Side-chain requirements of a minibinder against a Bradyrhizobium DUF4440 protein

A helical threonine is the most distinctive residue of this site on a DUF4440 domain-containing protein from an unclassified Bradyrhizobium. It offers a hydroxyl for hydrogen bonding and a methyl group for packing, and a 93-residue minibinder meets it with helices 1 and 4. All structures and binding effects described here are predicted by computation, and none is measured in the laboratory.

Target sequence: MRNLAAAMTIVISLSAPALAQKAEIDANNAKWLELFNKGDFSGIASLYSADAIALPPGSSMVQGRTAIEAMWKSMAEQVTDPKLTTLDVKPLGSSAAREIGTFILKTKGASPQEVTGKYVVVWEKVGEDWKLTTDIWNDGK

Starting binder sequence: SRREAIRDYADELRDLFNQFAPSISPRRIDREVRRAERDFQRARSRRERRRAKRKAMRVARRIAAEALPDKPGDAKILLNAVEIALDRMVDLD

Here is the predicted structure of the unmutated complex.
Amino acid sequence: MRNLAAAMTIVISLSAPALAQKAEIDANNAKWLELFNKGDFSGIASLYSADAIALPPGSSMVQGRTAIEAMWKSMAEQVTDPKLTTLDVKPLGSSAAREIGTFILKTKGASPQEVTGKYVVVWEKVGEDWKLTTDIWNDGK
Amino acid sequence: SRREAIRDYADELRDLFNQFAPSISPRRIDREVRRAERDFQRARSRRERRRAKRKAMRVARRIAAEALPDKPGDAKILLNAVEIALDRMVDLD
């Protein structure tokens, strides 16, 4: 609940923080795609908070930037060409947000297959930057 | 400092093993991590640091095989993460 400036300038004050959160999340997702396509997994890990947790399907929970970097490096050996689509961003106050989205990617190999799925992530503002703090996904079937 | 950076990376190795291989006793993990830390602290060249890395990776592969025989995905992530941390120790100047 953003109380707050509502008493004074209800409409404009209430929408500006949500637009800023969405813009930061969109930029970070674009950066994630760029970094994945470059094979820059250290860069991908930097989009996560230092104590971030990832919950990949079929594997144990993965915690911390080094383990998350290793996870995406392992994943890139199996898949390529990711596409991300944000479906919803819900503010969780001024310094956190939950994003729901979908992904499409292709398996590597002689017979590439398209894999679709969905994710839920939590973003938190750390200093001036928005970081992934929790990341879970599965295939959409 | 270099000594402190090596200590920090060794602590990270300990955390990685405890995260992915909790079935291996903490005492054994601590012993192996301390050995790797000592090897890196004593190394005087990049060649010696690479040798320390190879030794530590052999130990890591043994631990992964013992702790994660039915979880090849977890084993792969653990070994990649250990190698990333060890490469950072090799690259210290």

The threonine, Thr66, lies in a helical stretch of the target that runs through Glu77, beside a loop spanning Pro57 to Gln63. Each candidate carries one substitution in the binder and is compared with the baseline, the best design up to that point.

(1) F20G removes the aromatic ring of Phe20, in helix 1, which rests against the target's Ala67. The candidate ranks far lower than the starting design, and no reliable bound arrangement emerges. Glycine probably leaves a hollow over the small alanine and may also loosen the helix.

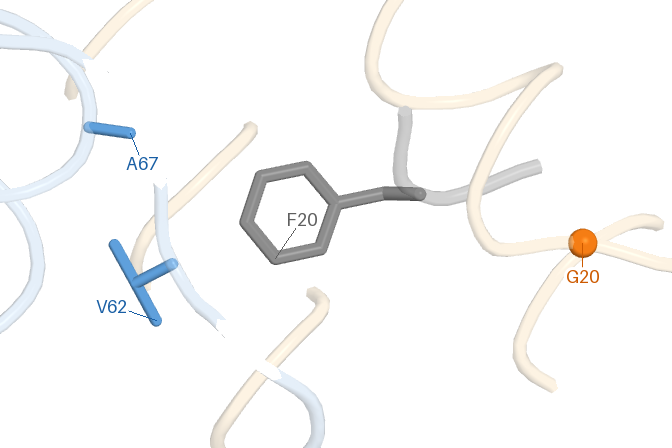
F20G overlaid on the baseline pose, with the old side chain in gray, the new residue in orange and the target's Val62 and Ala67 in blue. The close-ups each come from a single predicted structure, whose polar contacts are dashed; only those that persist from model to model count as bonds in the text.

(2) I84Y introduces tyrosine in helix 4, where Ile84 fits against the target's Thr66, Glu69 and Ala70. This variant is predicted to bind much worse. Its placement is uncertain, but the long, rigid ring plausibly needs more room than the facing helices allow.

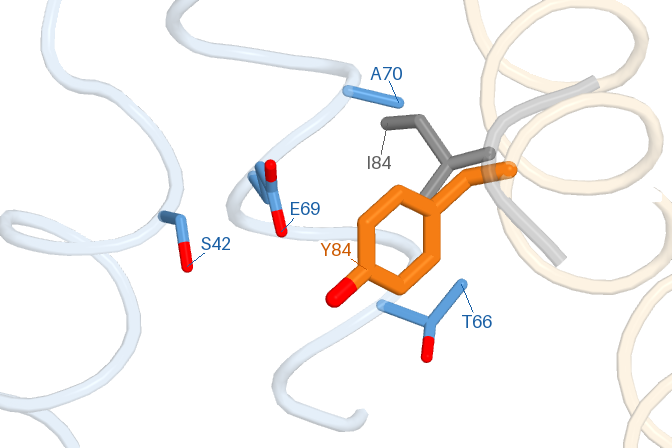
I84Y with target residues Ser42, Thr66, Glu69 and Ala70.

(3) E12R reverses the charge of Glu12, a helix 1 residue that lies against the target's Thr66 and hydrogen-bonds to it. The candidate underperforms heavily in silico and has no dependable pose. Arginine is a hydrogen-bond donor, so it presumably cannot replace a carboxylate that accepts a bond from threonine.

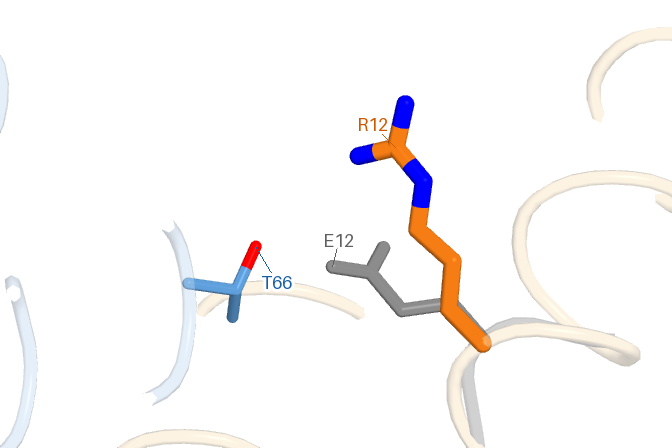
E12R superimposed on the baseline pose beside the target's Thr66.

(4) D74T replaces Asp74 of helix 4, which touches the target's Ser60 and hydrogen-bonds to both its backbone and its side chain. A much weaker binder is expected, and the complex cannot be modelled with confidence. Threonine, neutral and branched near the backbone, probably cannot reproduce the carboxylate's hold on this loop.

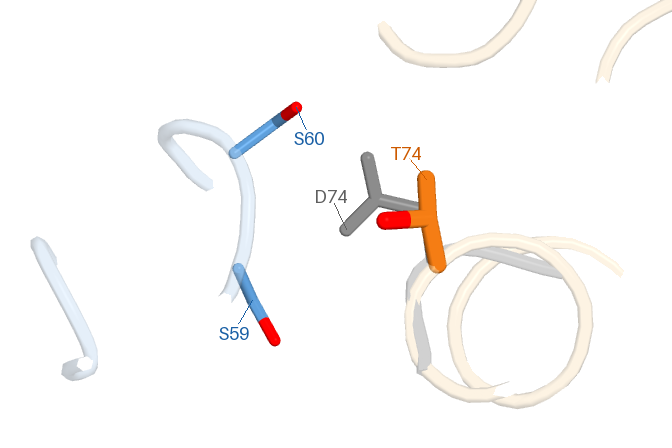
D74T laid onto the baseline pose, with the target's Ser59 and Ser60.

(5) E12S puts a small hydroxyl side chain in place of the glutamate bonded to the target's Thr66. It ranks far below the baseline, without a trustworthy pose. Serine can form hydrogen bonds, but it lacks the charge and probably the reach needed here.

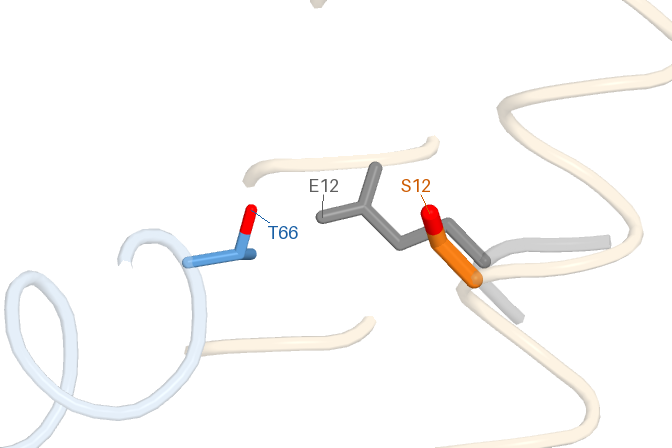
E12S and the target's Thr66.

(6) I77F exchanges Ile77, which contacts the target's Met71 from helix 4, for an aromatic residue. Predicted binding is much worse, and the binder's position is left unresolved. Both side chains are hydrophobic, which suggests that size and shape govern the fit beside the methionine.

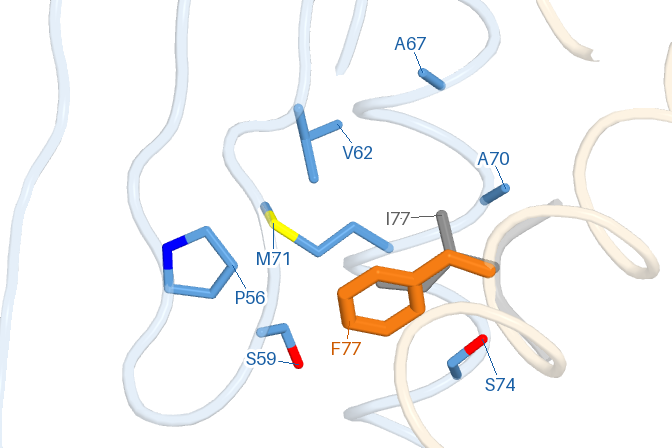
I77F among target residues including Val62, Ala67, Ala70, Met71 and Ser74.

(7) P69G alters a binder loop at Pro69, which has no persistent contact with the target. The candidate ranks higher and becomes the baseline. Gly69 makes no steady contact either, but the binder's Ile77 now also packs against the target's Ala70. A more flexible loop may let helix 4 settle more closely onto the site.

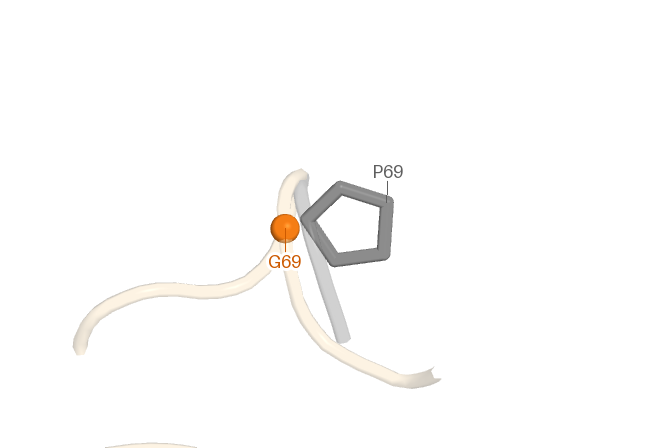
P69G in the binder loop, with no target residue near enough to draw.

(8) I84N places a polar amide where isoleucine meets the target's Thr66, Glu69 and Ala70. The result is expected to be a far weaker binder than the P69G baseline, and no convincing complex is obtained. Asparagine is similar in size, so the loss of nonpolar packing surface is the likely cause.

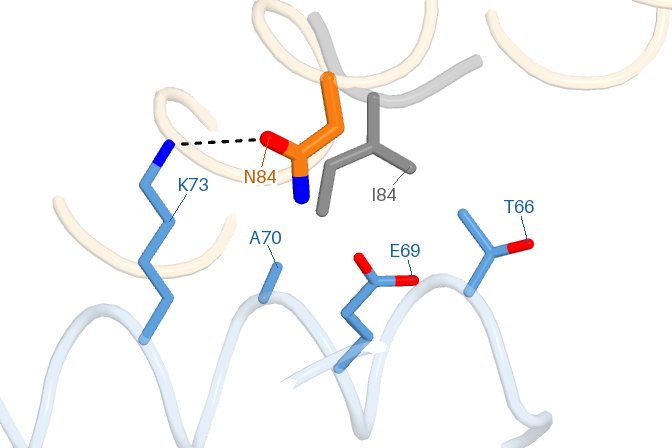
I84N with the target's Thr66, Glu69, Ala70 and Lys73.

(9) L78F enlarges Leu78, a helix 4 residue without steady target contact. This candidate outperforms the baseline in silico, and the substitution is kept alongside P69G. Phe78 likewise stays out of the interface, so the contacts do not explain the gain. Better packing within the binder is one possibility.

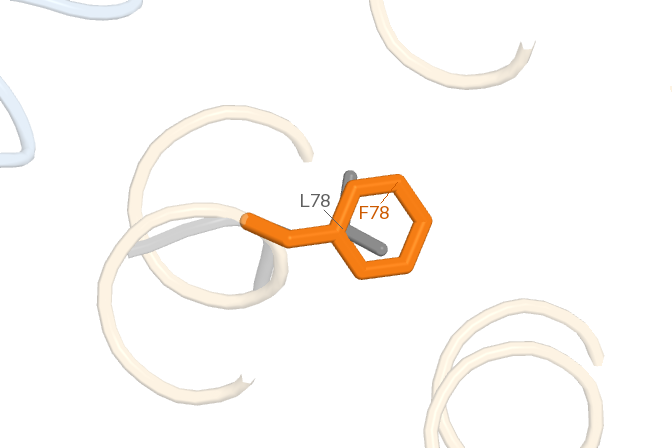
L78F in helix 4, with no target residue within drawing distance.

(10) G73K adds a long, positively charged side chain at Gly73 of helix 4, which only grazes the target's Ser59. The variant is predicted to bind better, and G73K joins P69G and L78F in the baseline. Lys73 brushes Pro57, Gly58 and Ser59 of the target loop. These faint contacts may help, as may lysine's greater tendency to form a helix.

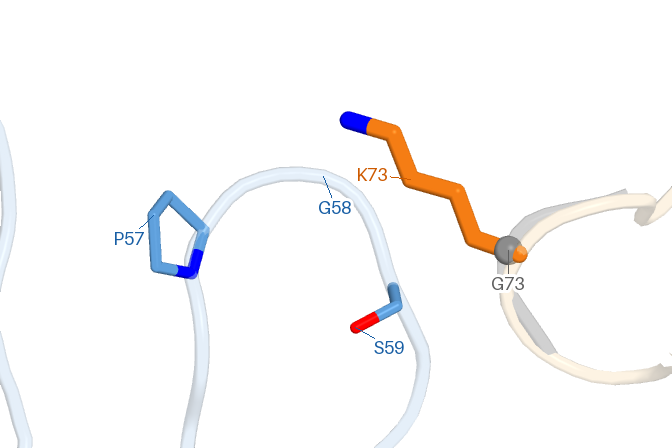
G73K beside target residues Pro57, Gly58 and Ser59.

(11) I84V trims one carbon from the isoleucine lying against the target's Thr66, Glu69 and Ala70. The candidate ranks lower. Val84 retains Thr66 and Glu69 but no longer reaches Ala70. Together with the tyrosine and asparagine variants, this suggests a space closely matched to isoleucine in size and polarity.

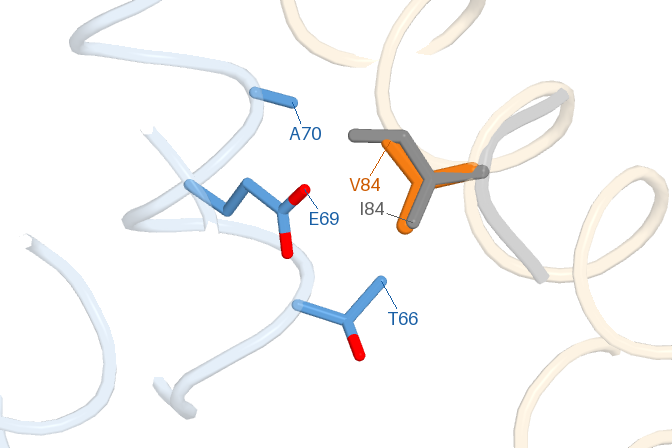
I84V with the target's Thr66, Glu69 and Ala70.

(12) E12H substitutes an imidazole for the carboxylate that hydrogen-bonds to the target's Thr66. In silico, it underperforms by a wide margin. His12 makes no lasting target contact, and the binder's Ala81 also loses its packing against Thr66. Glu12 may therefore help to position helix 4 as well as its own helix.

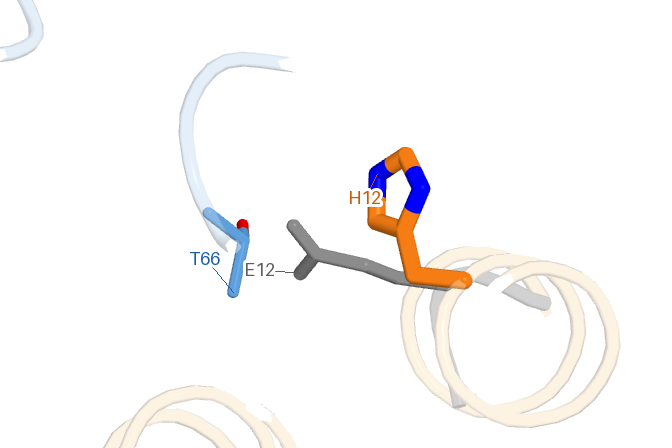
E12H near the target's Thr66.

(13) E12F offers a nonpolar ring where glutamate both touches and bonds to the target's Thr66. The candidate is predicted to bind far worse and cannot be placed reliably. As with arginine, serine and histidine, the likeliest explanation is the loss of a charged acceptor at the proper distance.

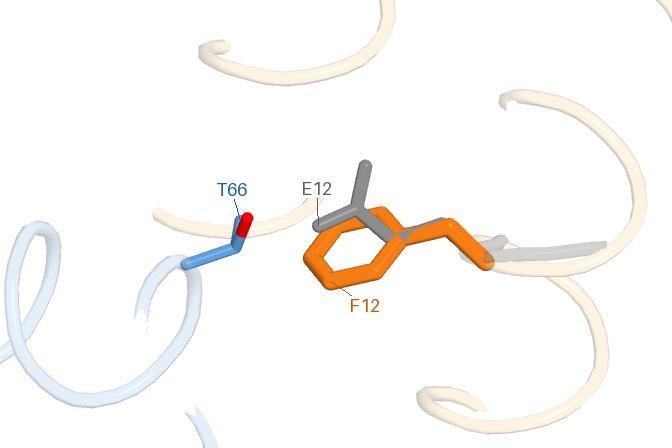
E12F overlaid on the baseline pose, with the target's Thr66.

(14) R88A truncates Arg88 of helix 4, which hydrogen-bonds to the target's Thr66 and forms a salt bridge with its Glu69. The design ranks much lower. Ala88 holds no steady contact with the target, and the loss of these polar links probably accounts for the drop, although their separate contributions cannot be distinguished.

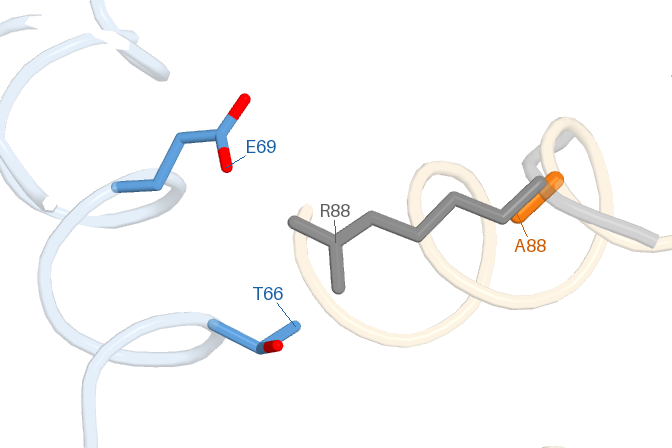
R88A with target residues Thr66 and Glu69.

(15) A81H sets a ring in place of the methyl group of Ala81, in helix 4, which abuts the target's Thr66. This is expected to be a much weaker binder. His81 touches both Thr66 and Ala67, yet the binder's Glu12 loses its bond and packing to Thr66, and its Gln19 loses a hydrogen bond to the backbone of the target's Gln63. The added bulk appears to wedge helix 1 away from the site.

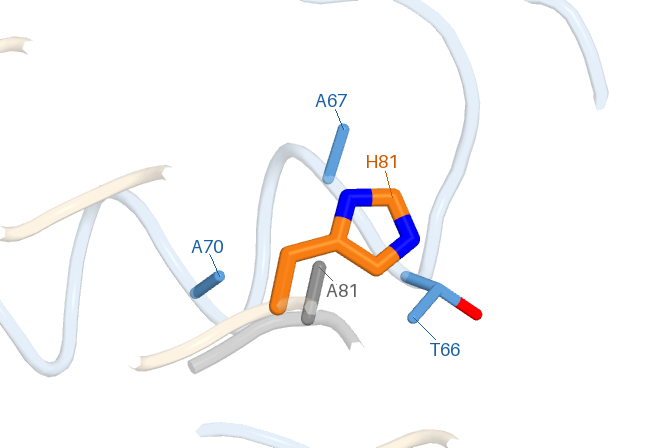
A81H with the target's Thr66, Ala67 and Ala70.

(16) Q19Y changes Gln19 of helix 1, which lies against the target's Gln63 and hydrogen-bonds to its backbone. The candidate greatly underperforms the baseline in silico. Tyr19 bonds instead to the backbone of the target's Met61, while the binder's Phe20 and Ile77 lose contact with the target's Ala67 and Ala70, respectively. The new bond seems a poor exchange for the original bond and the nearby packing.

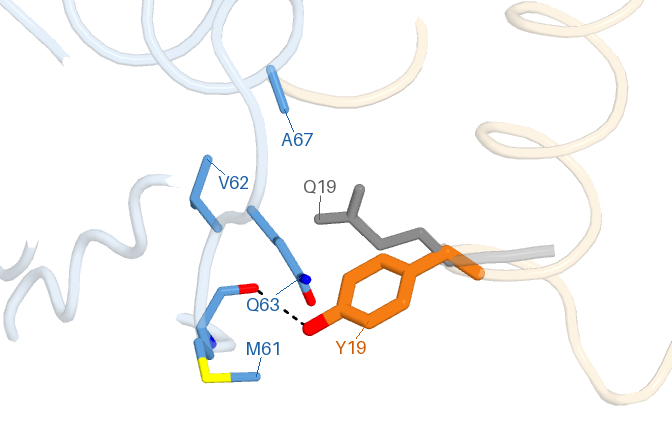
Q19Y with target residues Met61, Val62, Gln63 and Ala67.

(17) Q19F replaces the same glutamine, the partner of the target's Gln63, with a ring that has no hydroxyl. Binding is predicted to be much worse. Phe19 leans on the target's Met61 and makes no hydrogen bond. Both aromatic variants give up Gln63, which suggests that the amide's bond to that backbone is the important feature.

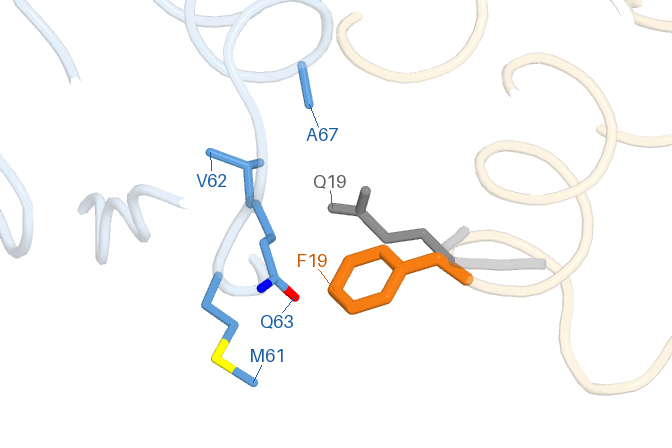
Q19F beside the target's Met61, Val62, Gln63 and Ala67.

The best design overall is candidate 10, which combines P69G, L78F and G73K. It ranks far higher than the starting design, and its interface is predicted with confidence.

Final binder sequence: SRREAIRDYADELRDLFNQFAPSISPRRIDREVRRAERDFQRARSRRERRRAKRKAMRVARRIAAEALGDKPKDAKIFLNAVEIALDRMVDLD

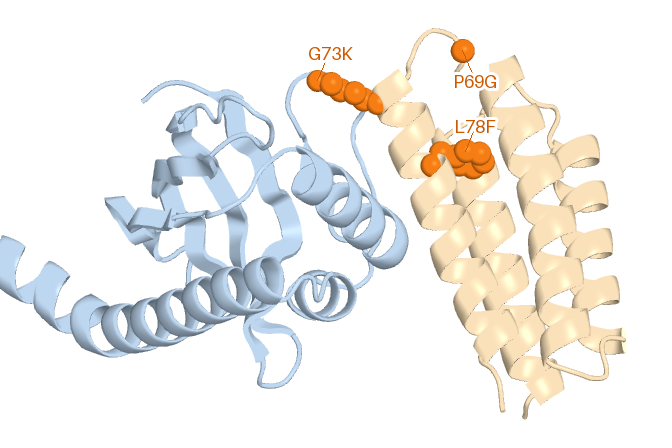
The whole final complex, with the target in pale blue, the binder in pale orange and the side chains that differ from the start as orange spheres.

The predictions favor a binder that surrounds the target's Thr66 with closely fitted side chains: glutamate at position 12 for hydrogen bonding, a small alanine at 81, an isoleucine at 84 that extends to the target's Ala70, and an arginine at 88 that also pairs with its Glu69. Along the target loop, they favor polar groups that engage the backbone, with the binder's Gln19 on Gln63 and its Asp74 on Ser60. Nonpolar cover comes from the binder's Phe20 over the target's Ala67, and from its aliphatic Ile77 over Ala70 and Met71. The binder's Lys76 pairs with the target's Glu77, and its Asn80 bonds to the target's Ser74, although neither is tested by substitution.

The changes to avoid, on these predictions, are rings at binder positions 19, 77, 81 and 84, a shorter or polar residue at 84, truncation at 20 or 88, and loss of the carboxylate at 12 or 74. The favored changes leave those contacts intact and lie outside the interface or at its edge, with glycine at binder position 69, phenylalanine at 78 and lysine at 73.